# Substitutions in an antibody Fv against an Hpt domain-containing protein

A lysine sits near the end of a helix in our target, a bacterial Hpt domain-containing protein. The starting antibody Fv meets its charge with an aspartate and surrounds it with leucines. Every structure and binding outcome here is a computed prediction, and none comes from an assay.

Target sequence: MSENDFDVVLEELTDRAVGKLLKADTYDASAFDALEDHIWKKAEGLQSETAISKQLLLAIRSATGAIRSRAEYLPAVRQQLHRANDFDVLLDRLIAGERRADRTPGIPRII

Starting Fv: VH: QVQLQESGPGLVKPSETLSLTCTVSGFSLSKQDFHWVRQAPGKGLEWLGVILSDGVTVYNTPFTSRLTISVDTSKNQFSLKLSSVTAADTAVYYCARSKHLSGLHWGQGTLVTVSS VL: EIVLTQSPDFQSVTPKEKVTITCRASQSVSLYLHWYQQKPDQSPKLLIKHASELQSGIPSRFSGSGSGTDFTLTINSLEAEDAATYYCQQQFTLYLTFGQGTKLEIK

Predicted starting complex, target first:
């Protein structure tokens, strides 16, 4: 089972976090945390892959876009701008083949 | 099979309240967002508002004082009430559903004429 | 409010030709841009979701592209049944908005 197959859980978590923000101007911190946690779990299966699904890319870019868009006029979301940066960094680290626990790129870990 | 069906009177007098019902079949109301959109004759599409799956409503700005959207989960129905109508409210009214921000799936539409 | 501006408003085209319709948003809508086809006396039908995802049951001659503010609907090898009005619609902001529509007629 590839981590690039359609992910029903990712779809639901994205709707709870990004969807609630876009549809109701409501930032749900626990929903964004759950979304981020799920994407990091998928990172373990993506570590050696040369592809990332469009679904996963949409989820990440939607999170950054939604947070930045609403931060322009919602003070509660403006306080969360660092989370948009967190999702940007998350994408960079997925592209680099990192897992959440990795500390320094280029330092090998003993298996 | 038709999954959204609008119903209500086709003629409403000025200053009265336009009242429509959308009956949902083949789907549960849970986990869906339900919208009302209208189209005046020969014109484009105008979004009126939505009731989200958790019951939160969002109304388009021009309609906030006149529009009420509600749901009756026991009957799998949601409703529109638009008060103080004028001839400018003459339109085909559509109910629609959406899930996961993936666009709208539309009912058949019903023409409502506001006339004396 | 995000304004969506379609181009052209109207086009008369010959069958089998390629047709391109554009939609420009006044602010970024990311990938939350959808396309609909509306034939006379019918309700709109979803064609493309999330800018480029073909809706189930829609012929492969329809395709979509773009992100942010600039989006394109393409119809390759137009068929007579494609005579309709096409709308873009954004689902990125609290208040959904539609483009003004593009009417296609077949010669």
């Amino acid at each position: 089972m590839s981590e690039n197959d359609f992910d029903v859980v990712l779809e639901e978590l994205t709707d709870r976090a990004v969807g609630k923000l876009l549809k109701a101007d409501t930032y749900d911190a626990s929903a964004f945390d759950a979304l981020e946690d799920h994407i990091w779990k998928k990172a373990e299966g993506l570590q050696s892959e040369t592809a990332i699904s469009k679904q996963l890319l949409l989820a990440i870019r939607s999170a950054t876009g939604a947070i930045r868009s609403r931060a322009e006029y919602l003070p509660a979301v403006r306080q969360q701008l660092h989370r948009a940066n967190d999702f940007d960094v998350l994408l960079d680290r997925l592209i680099a083949g990192e897992r959440r626990a990795d500390r320094t790129p280029g330092i090998p870990r003993i298996i | 099979q038709v999954q959204l069906q609008e119903s209500g009177p086709g003629l409403v007098k000025p200053s009265e309240t336009l009242s429509l019902t959308c009956t949902v079949s083949g789907f549960s109301l849970s986990k869906q967002d339900f919208h009302w959109v209208r189209q005046a004759p020969g014109k484009g599409l105008e979004w009126l508002g939505v009731i989200l799956s958790d019951g939160v409503t969002v109304y388009n700005t021009p309609f906030t004082s006149r529009l009420t959207i509600s749901v009756d989960t026991s009957k799998n129905q949601f409703s529109l009430k638009l008060s103080s109508v004028t001839a400018a409210d003459t339109a085909v009214y559509y109910c629609a559903r959406s899930k996961h921000l993936s666009g709208l799936h539309w009912g058949q539409g019903t023409l409502v004429t506001v006339s004396s | 409010e995000i304004v969506l501006t379609q181009s052209p408003d109207f086009q008369s085209v010959t069958p089998k030709e390629k047709v391109t319709i554009t939609c420009r948003a006044s602010q970024s809508v990311s990938l939350y841009l959808h396309w609909y086809q509306q034939k006379p006396d019918q309700s709109p039908k979803l064609l493309i979701k999330h800018a480029s995802e073909l809706q189930s049951g829609i012929p492969s001659r329809f395709s979509g592209s773009g992100s942010g503010t600039d989006f394109t609907l393409t119809i390759n090898s137009l068929e007579a049944e494609d005579a309709a009005t096409y709308y873009c619609q954004q689902q990125f902001t609290l208040y959904l908005t539609f483009g003004q529509g593009t009417k296609l007629e077949i010669k």

H: and L: mark the binder's heavy and light chains, while target residues, such as that lysine, Lys23, have no prefix. Numbering runs sequentially along each chain. Each variant is built on and compared with the current lead, initially the starting Fv.

## L:Phe92 to Ile

The predicted effect of L:Phe92 to Ile is strongly negative. In CDR-L3, the phenylalanine lies against Leu22, Gly65, Ala66 and Ser69, with a backbone hydrogen bond to Arg70. With isoleucine, the Fv cannot be placed reliably. A flat ring probably covers these mostly small residues better than a branched chain does.

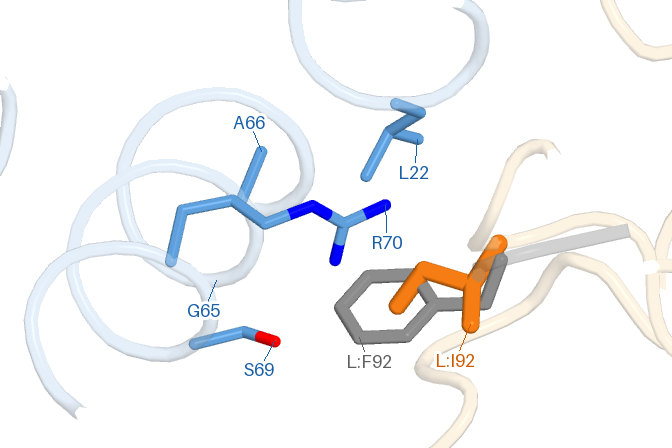
L:Phe92 to Ile, overlaid on the earlier pose, with the old side chain gray, the new one orange, and target Leu22, Gly65, Ala66, Ser69 and Arg70 blue. Only one of the repeated predictions is pictured each time, with dashes for its possible hydrogen bonds; the text goes by what most predictions agree on, which may be fewer bonds.

## H:Leu104 to Ala

H:Leu104 to Ala gives a far poorer predicted binder, with no dependable binding geometry. This CDR-H3 leucine makes no consistent contact with the target, so the contacts do not explain the loss. It may support the loop's shape or the pairing of the chains.

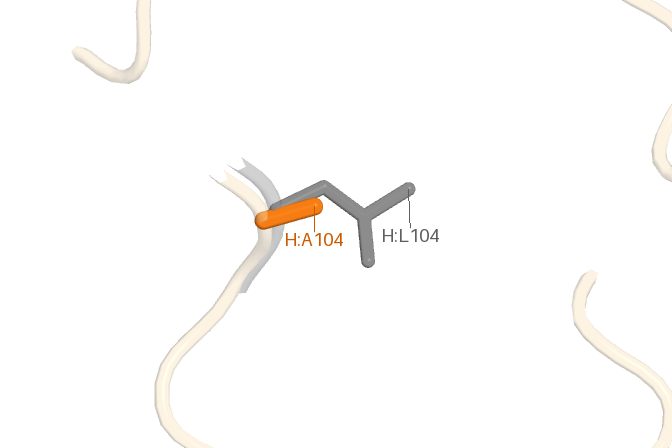
H:Leu104 to Ala, overlaid on the earlier pose, with no target residue near enough to draw.

## L:Ser30 to Asn

With L:Ser30 to Asn, the predicted effect is positive. The CDR-L1 serine has no regular partner on the target, whereas asparagine forms a hydrogen bond to the backbone of Arg61. Its longer side chain plausibly spans a gap that serine cannot. This variant becomes the current lead.

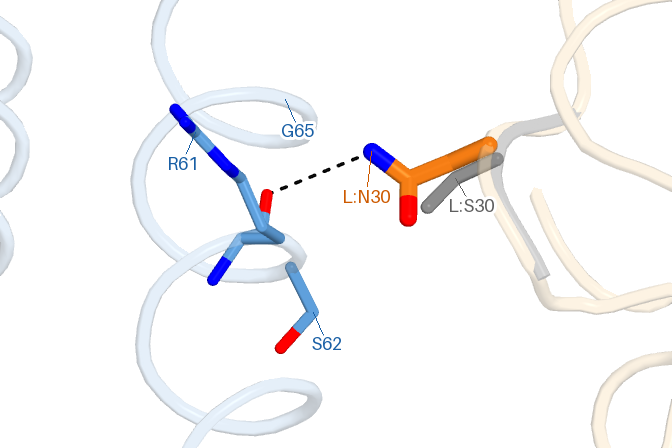
L:Ser30 to Asn beside target Arg61, Ser62 and Gly65.

## H:Asp33 to Ala

Changing H:Asp33 to Ala makes a much poorer predicted binder. The aspartate, in CDR-H1, forms a salt bridge with Lys23. Alanine cannot, and the modelled complex becomes uncertain, suggesting that a lysine enclosed by hydrophobic side chains needs a countercharge.

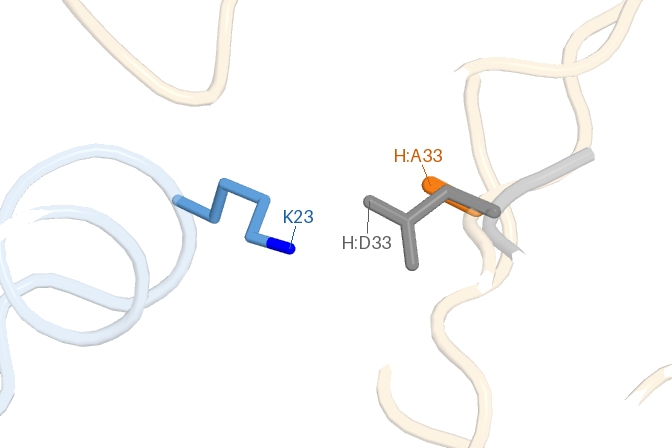
H:Asp33 to Ala near target Lys23, overlaid on the earlier pose.

## H:His100 to Leu and L:Tyr32 to Phe

Together, H:His100 to Leu and L:Tyr32 to Phe leave predicted binding about unchanged, and neither is kept. In CDR-H3, leucine gives up histidine's hydrogen bond to Glu11 but still touches that residue and adds Asp15. In CDR-L1, phenylalanine stays against Leu22 and Ser62, without tyrosine's hydrogen bond to the serine.

Elsewhere, H:Asp33 gains close contact with Lys23, while L:Asn30 loses its bond to Arg61. The added packing may offset the lost hydrogen bonds.

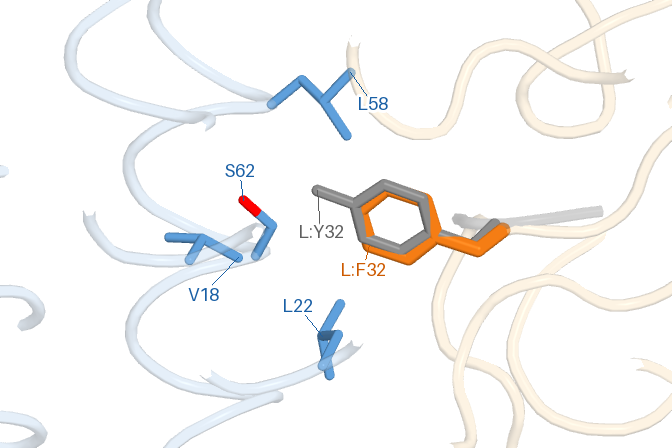
L:Tyr32 to Phe among target Val18, Leu22, Leu58 and Ser62.

## L:Leu31 to Val and L:Ser52 to Asp

Pairing L:Leu31 to Val with L:Ser52 to Asp has a large negative predicted effect. The CDR-L1 leucine rests on Leu58, and the CDR-L2 serine only grazes Lys54. The variant has no convincing placement. Valine may fall short of Leu58, or the new charge may be poorly accommodated, but the two effects cannot be separated.

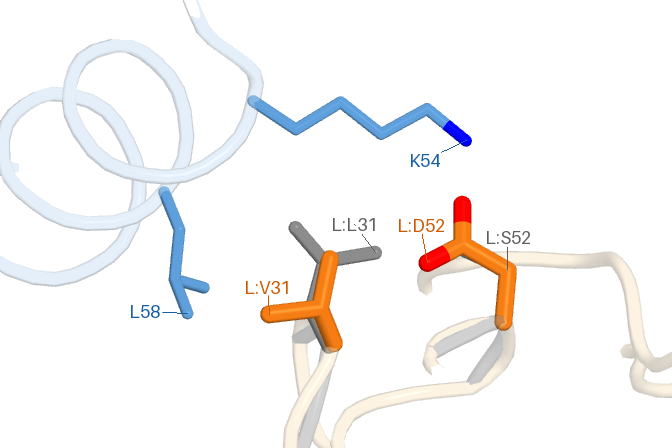
L:Leu31 to Val and L:Ser52 to Asp near target Lys54 and Leu58, overlaid on the earlier pose.

## L:Phe92 to Val

The variant carrying L:Phe92 to Val is a far poorer predicted binder. It lacks the ring that reaches from Leu22 across to Gly65, Ala66 and Ser69, and its position on the target is unresolved. Like isoleucine, valine branches close to the backbone and probably cannot provide that broad surface.

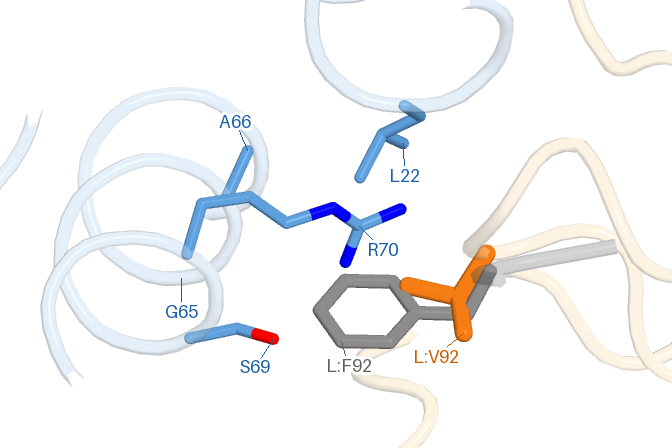
L:Phe92 to Val, overlaid on the earlier pose, with target Leu22, Gly65, Ala66, Ser69 and Arg70.

## H:Leu101 to Ala

For H:Leu101 to Ala, the predicted effect is sharply negative. This CDR-H3 leucine nestles against Leu22 and Lys23, and no trustworthy complex emerges without it. Alanine's methyl group likely leaves a hydrophobic space unfilled.

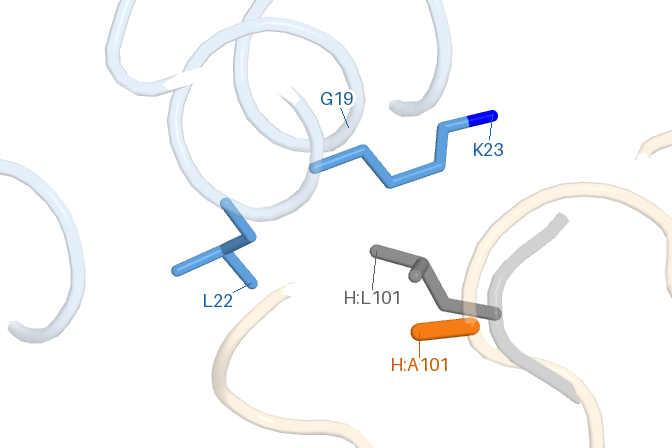
H:Leu101 to Ala near target Gly19, Leu22 and Lys23, overlaid on the earlier pose.

## H:Leu101 to Tyr

H:Leu101 to Tyr yields a much poorer predicted binder. Leucine's fit against Leu22 and Lys23 gives way to an uncertain arrangement, perhaps because the long, rigid tyrosine crowds the helix. Taken with the alanine result, this suggests a space of roughly leucine's size.

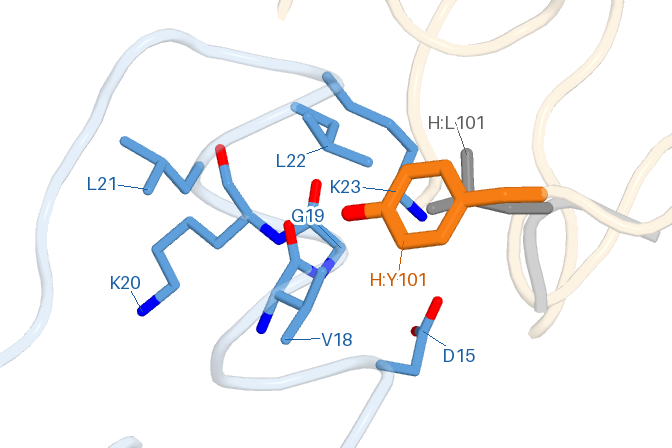
H:Leu101 to Tyr, overlaid on the earlier pose, with target residues including Val18, Gly19, Leu22 and Lys23.

## H:Leu52 to Asp and L:Phe92 to Leu

The combined predicted effect of H:Leu52 to Asp and L:Phe92 to Leu is strongly negative. One puts a short, charged group where the CDR-H2 leucine leans on Lys23, and the other removes the ring beside Leu22 and Gly65. The Fv has no well-defined placement, and either substitution could be responsible.

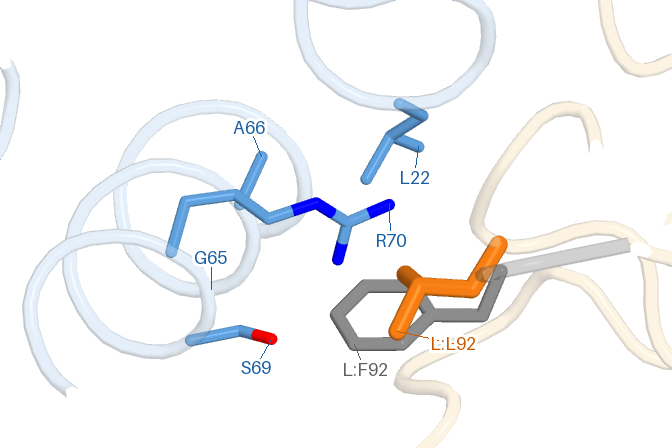
L:Phe92 to Leu near target Leu22, Gly65, Ala66, Ser69 and Arg70, overlaid on the earlier pose.

## H:His100 to Phe

H:His100 to Phe produces a better predicted binder and joins L:Asn30 in the current lead. The hydrogen bond to Glu11 disappears, but the ring lies against both Glu11 and Asp15. Even acidic residues offer carbon surface, and covering it may be worth more than that bond. Leucine touches the same residues, but its variant also changes L:Tyr32, which prevents a clean comparison.

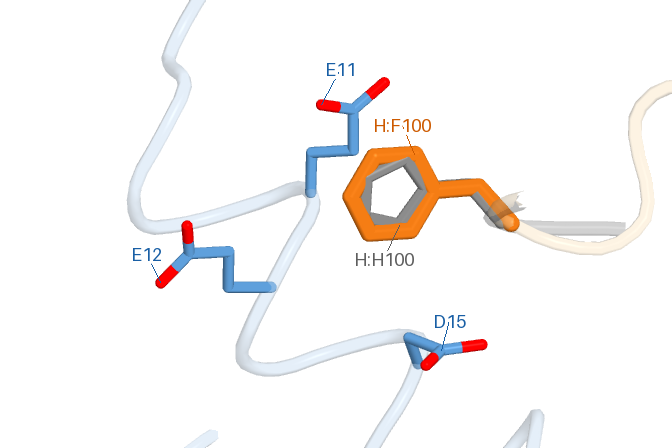
H:His100 to Phe beside target Glu11, Glu12 and Asp15.

## H:Ser98 to Glu and L:Leu31 to Phe

Combining H:Ser98 to Glu with L:Leu31 to Phe has a positive predicted effect, and both enter the current lead. Where the CDR-H3 serine has no lasting target contact, glutamate forms a salt bridge with Lys23. Phenylalanine keeps leucine's contact with Leu58.

Elsewhere, H:Asp54 gains a salt bridge to Lys20, and H:Lys99 settles against Asp15 and pairs with its charge. Better charge matching is a plausible explanation, though neither substitution can be credited alone.

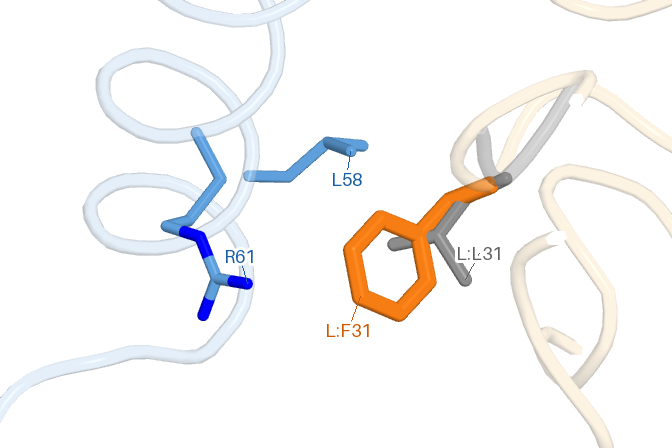
L:Leu31 to Phe beside target Leu58 and Arg61.

## H:Val58 to Tyr

With H:Val58 to Tyr, the Fv is a poorer predicted binder. Either side chain at this CDR-H2 position merely brushes Lys23 and Ala24. However, the salt bridges from H:Asp54 to Lys20 and H:Glu98 to Lys23 are lost, as is the packing of H:Lys99 against Asp15. The extra bulk may shift the neighboring loops.

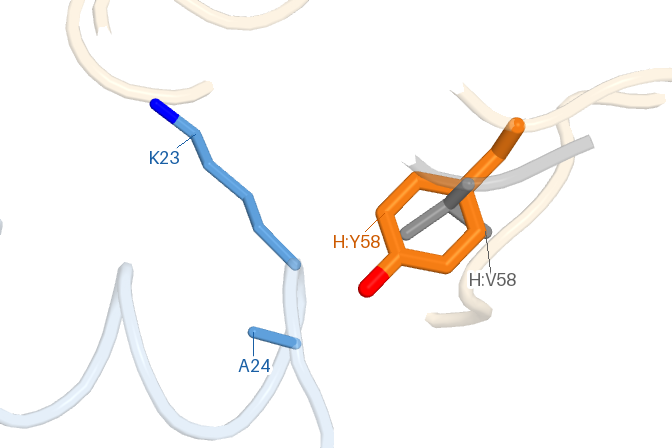
H:Val58 to Tyr beside target Lys23 and Ala24.

## L:Leu94 to Tyr

The predicted effect of L:Leu94 to Tyr is negative. The CDR-L3 leucine covers Lys23, Ala24 and Asp25, where the helix runs into a loop. Tyrosine retains only Lys23 of these, adding a hydrogen bond between its backbone and that of Leu22. H:Lys99 also loses its packing against Asp15. The new bond apparently does not repay the lost coverage.

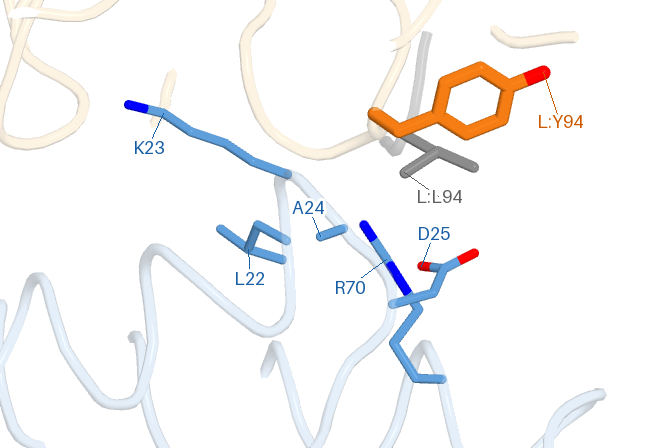
L:Leu94 to Tyr among target Leu22, Lys23, Ala24, Asp25 and Arg70.

## H:Leu52 to Glu

H:Leu52 to Glu makes a far poorer predicted binder. Without the leucine against Lys23, the complex cannot be modelled reliably. An acid near a lysine looks attractive, but H:Asp33 and H:Glu98 already pair with it. Another may crowd negative charges together while removing hydrophobic cover, which would also fit the earlier aspartate variant.

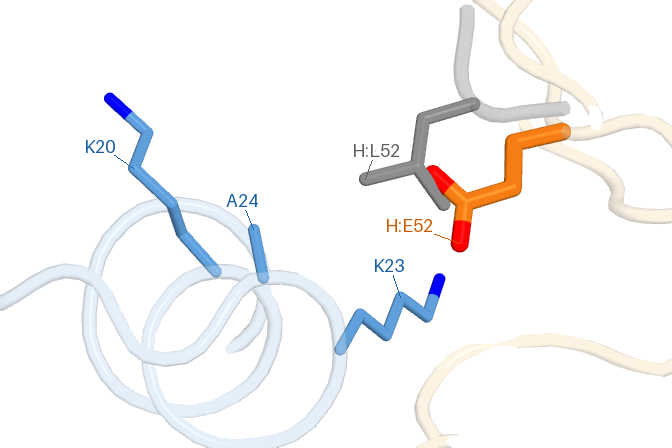
H:Leu52 to Glu near target Lys20, Lys23 and Ala24, overlaid on the earlier pose.

## The design with L:Asn30, L:Phe31, H:Glu98 and H:Phe100

The best design carries L:Ser30 to Asn, H:His100 to Phe, H:Ser98 to Glu and L:Leu31 to Phe. It is a far better predicted binder than the starting Fv, with a confidently modelled interface, although the earlier bond from L:Asn30 to Arg61 is not among its contacts.

Final Fv: VH: QVQLQESGPGLVKPSETLSLTCTVSGFSLSKQDFHWVRQAPGKGLEWLGVILSDGVTVYNTPFTSRLTISVDTSKNQFSLKLSSVTAADTAVYYCAREKFLSGLHWGQGTLVTVSS VL: EIVLTQSPDFQSVTPKEKVTITCRASQSVNFYLHWYQQKPDQSPKLLIKHASELQSGIPSRFSGSGSGTDFTLTINSLEAEDAATYYCQQQFTLYLTFGQGTKLEIK

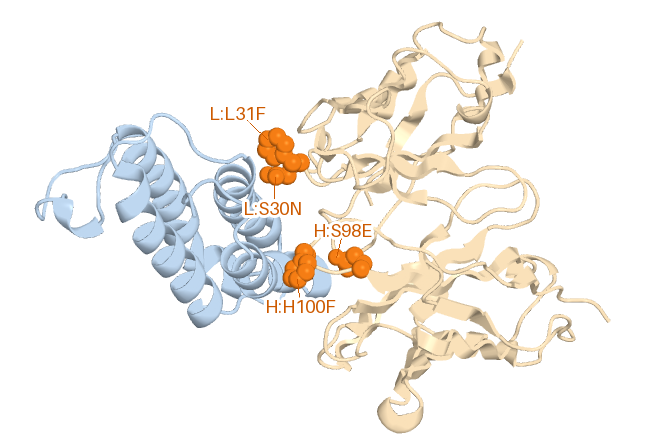
The whole final complex, with the target pale blue, the binder pale orange and the side chains that differ from the start as orange spheres.

## What this target wants from a binder

Around Lys23, the predictions favor a division of labor: acids at H:Asp33 and H:Glu98 meet the charge, while H:Leu52, H:Leu101 and L:Leu94 supply hydrophobic contact. H:Asp54 and H:Lys99 extend the charge pairing to Lys20 and Asp15.

They also favor aromatic rings against the helices, especially L:Phe92 by Leu22 and Gly65, and H:Phe100 along Glu11, Glu12 and Asp15. L:Phe31 and L:His50 cover Leu58, L:Tyr32 meets Leu22 and Ser62, and L:Asn30 is preferred to serine.

The predictions argue against small branched replacements for L:Phe92, much smaller or larger ones for H:Leu101, an acid in place of H:Leu52, and tyrosine in place of H:Val58 or L:Leu94. They also discourage trimming H:Asp33 or H:Leu104 to alanine, even though the latter has no steady hold on the target.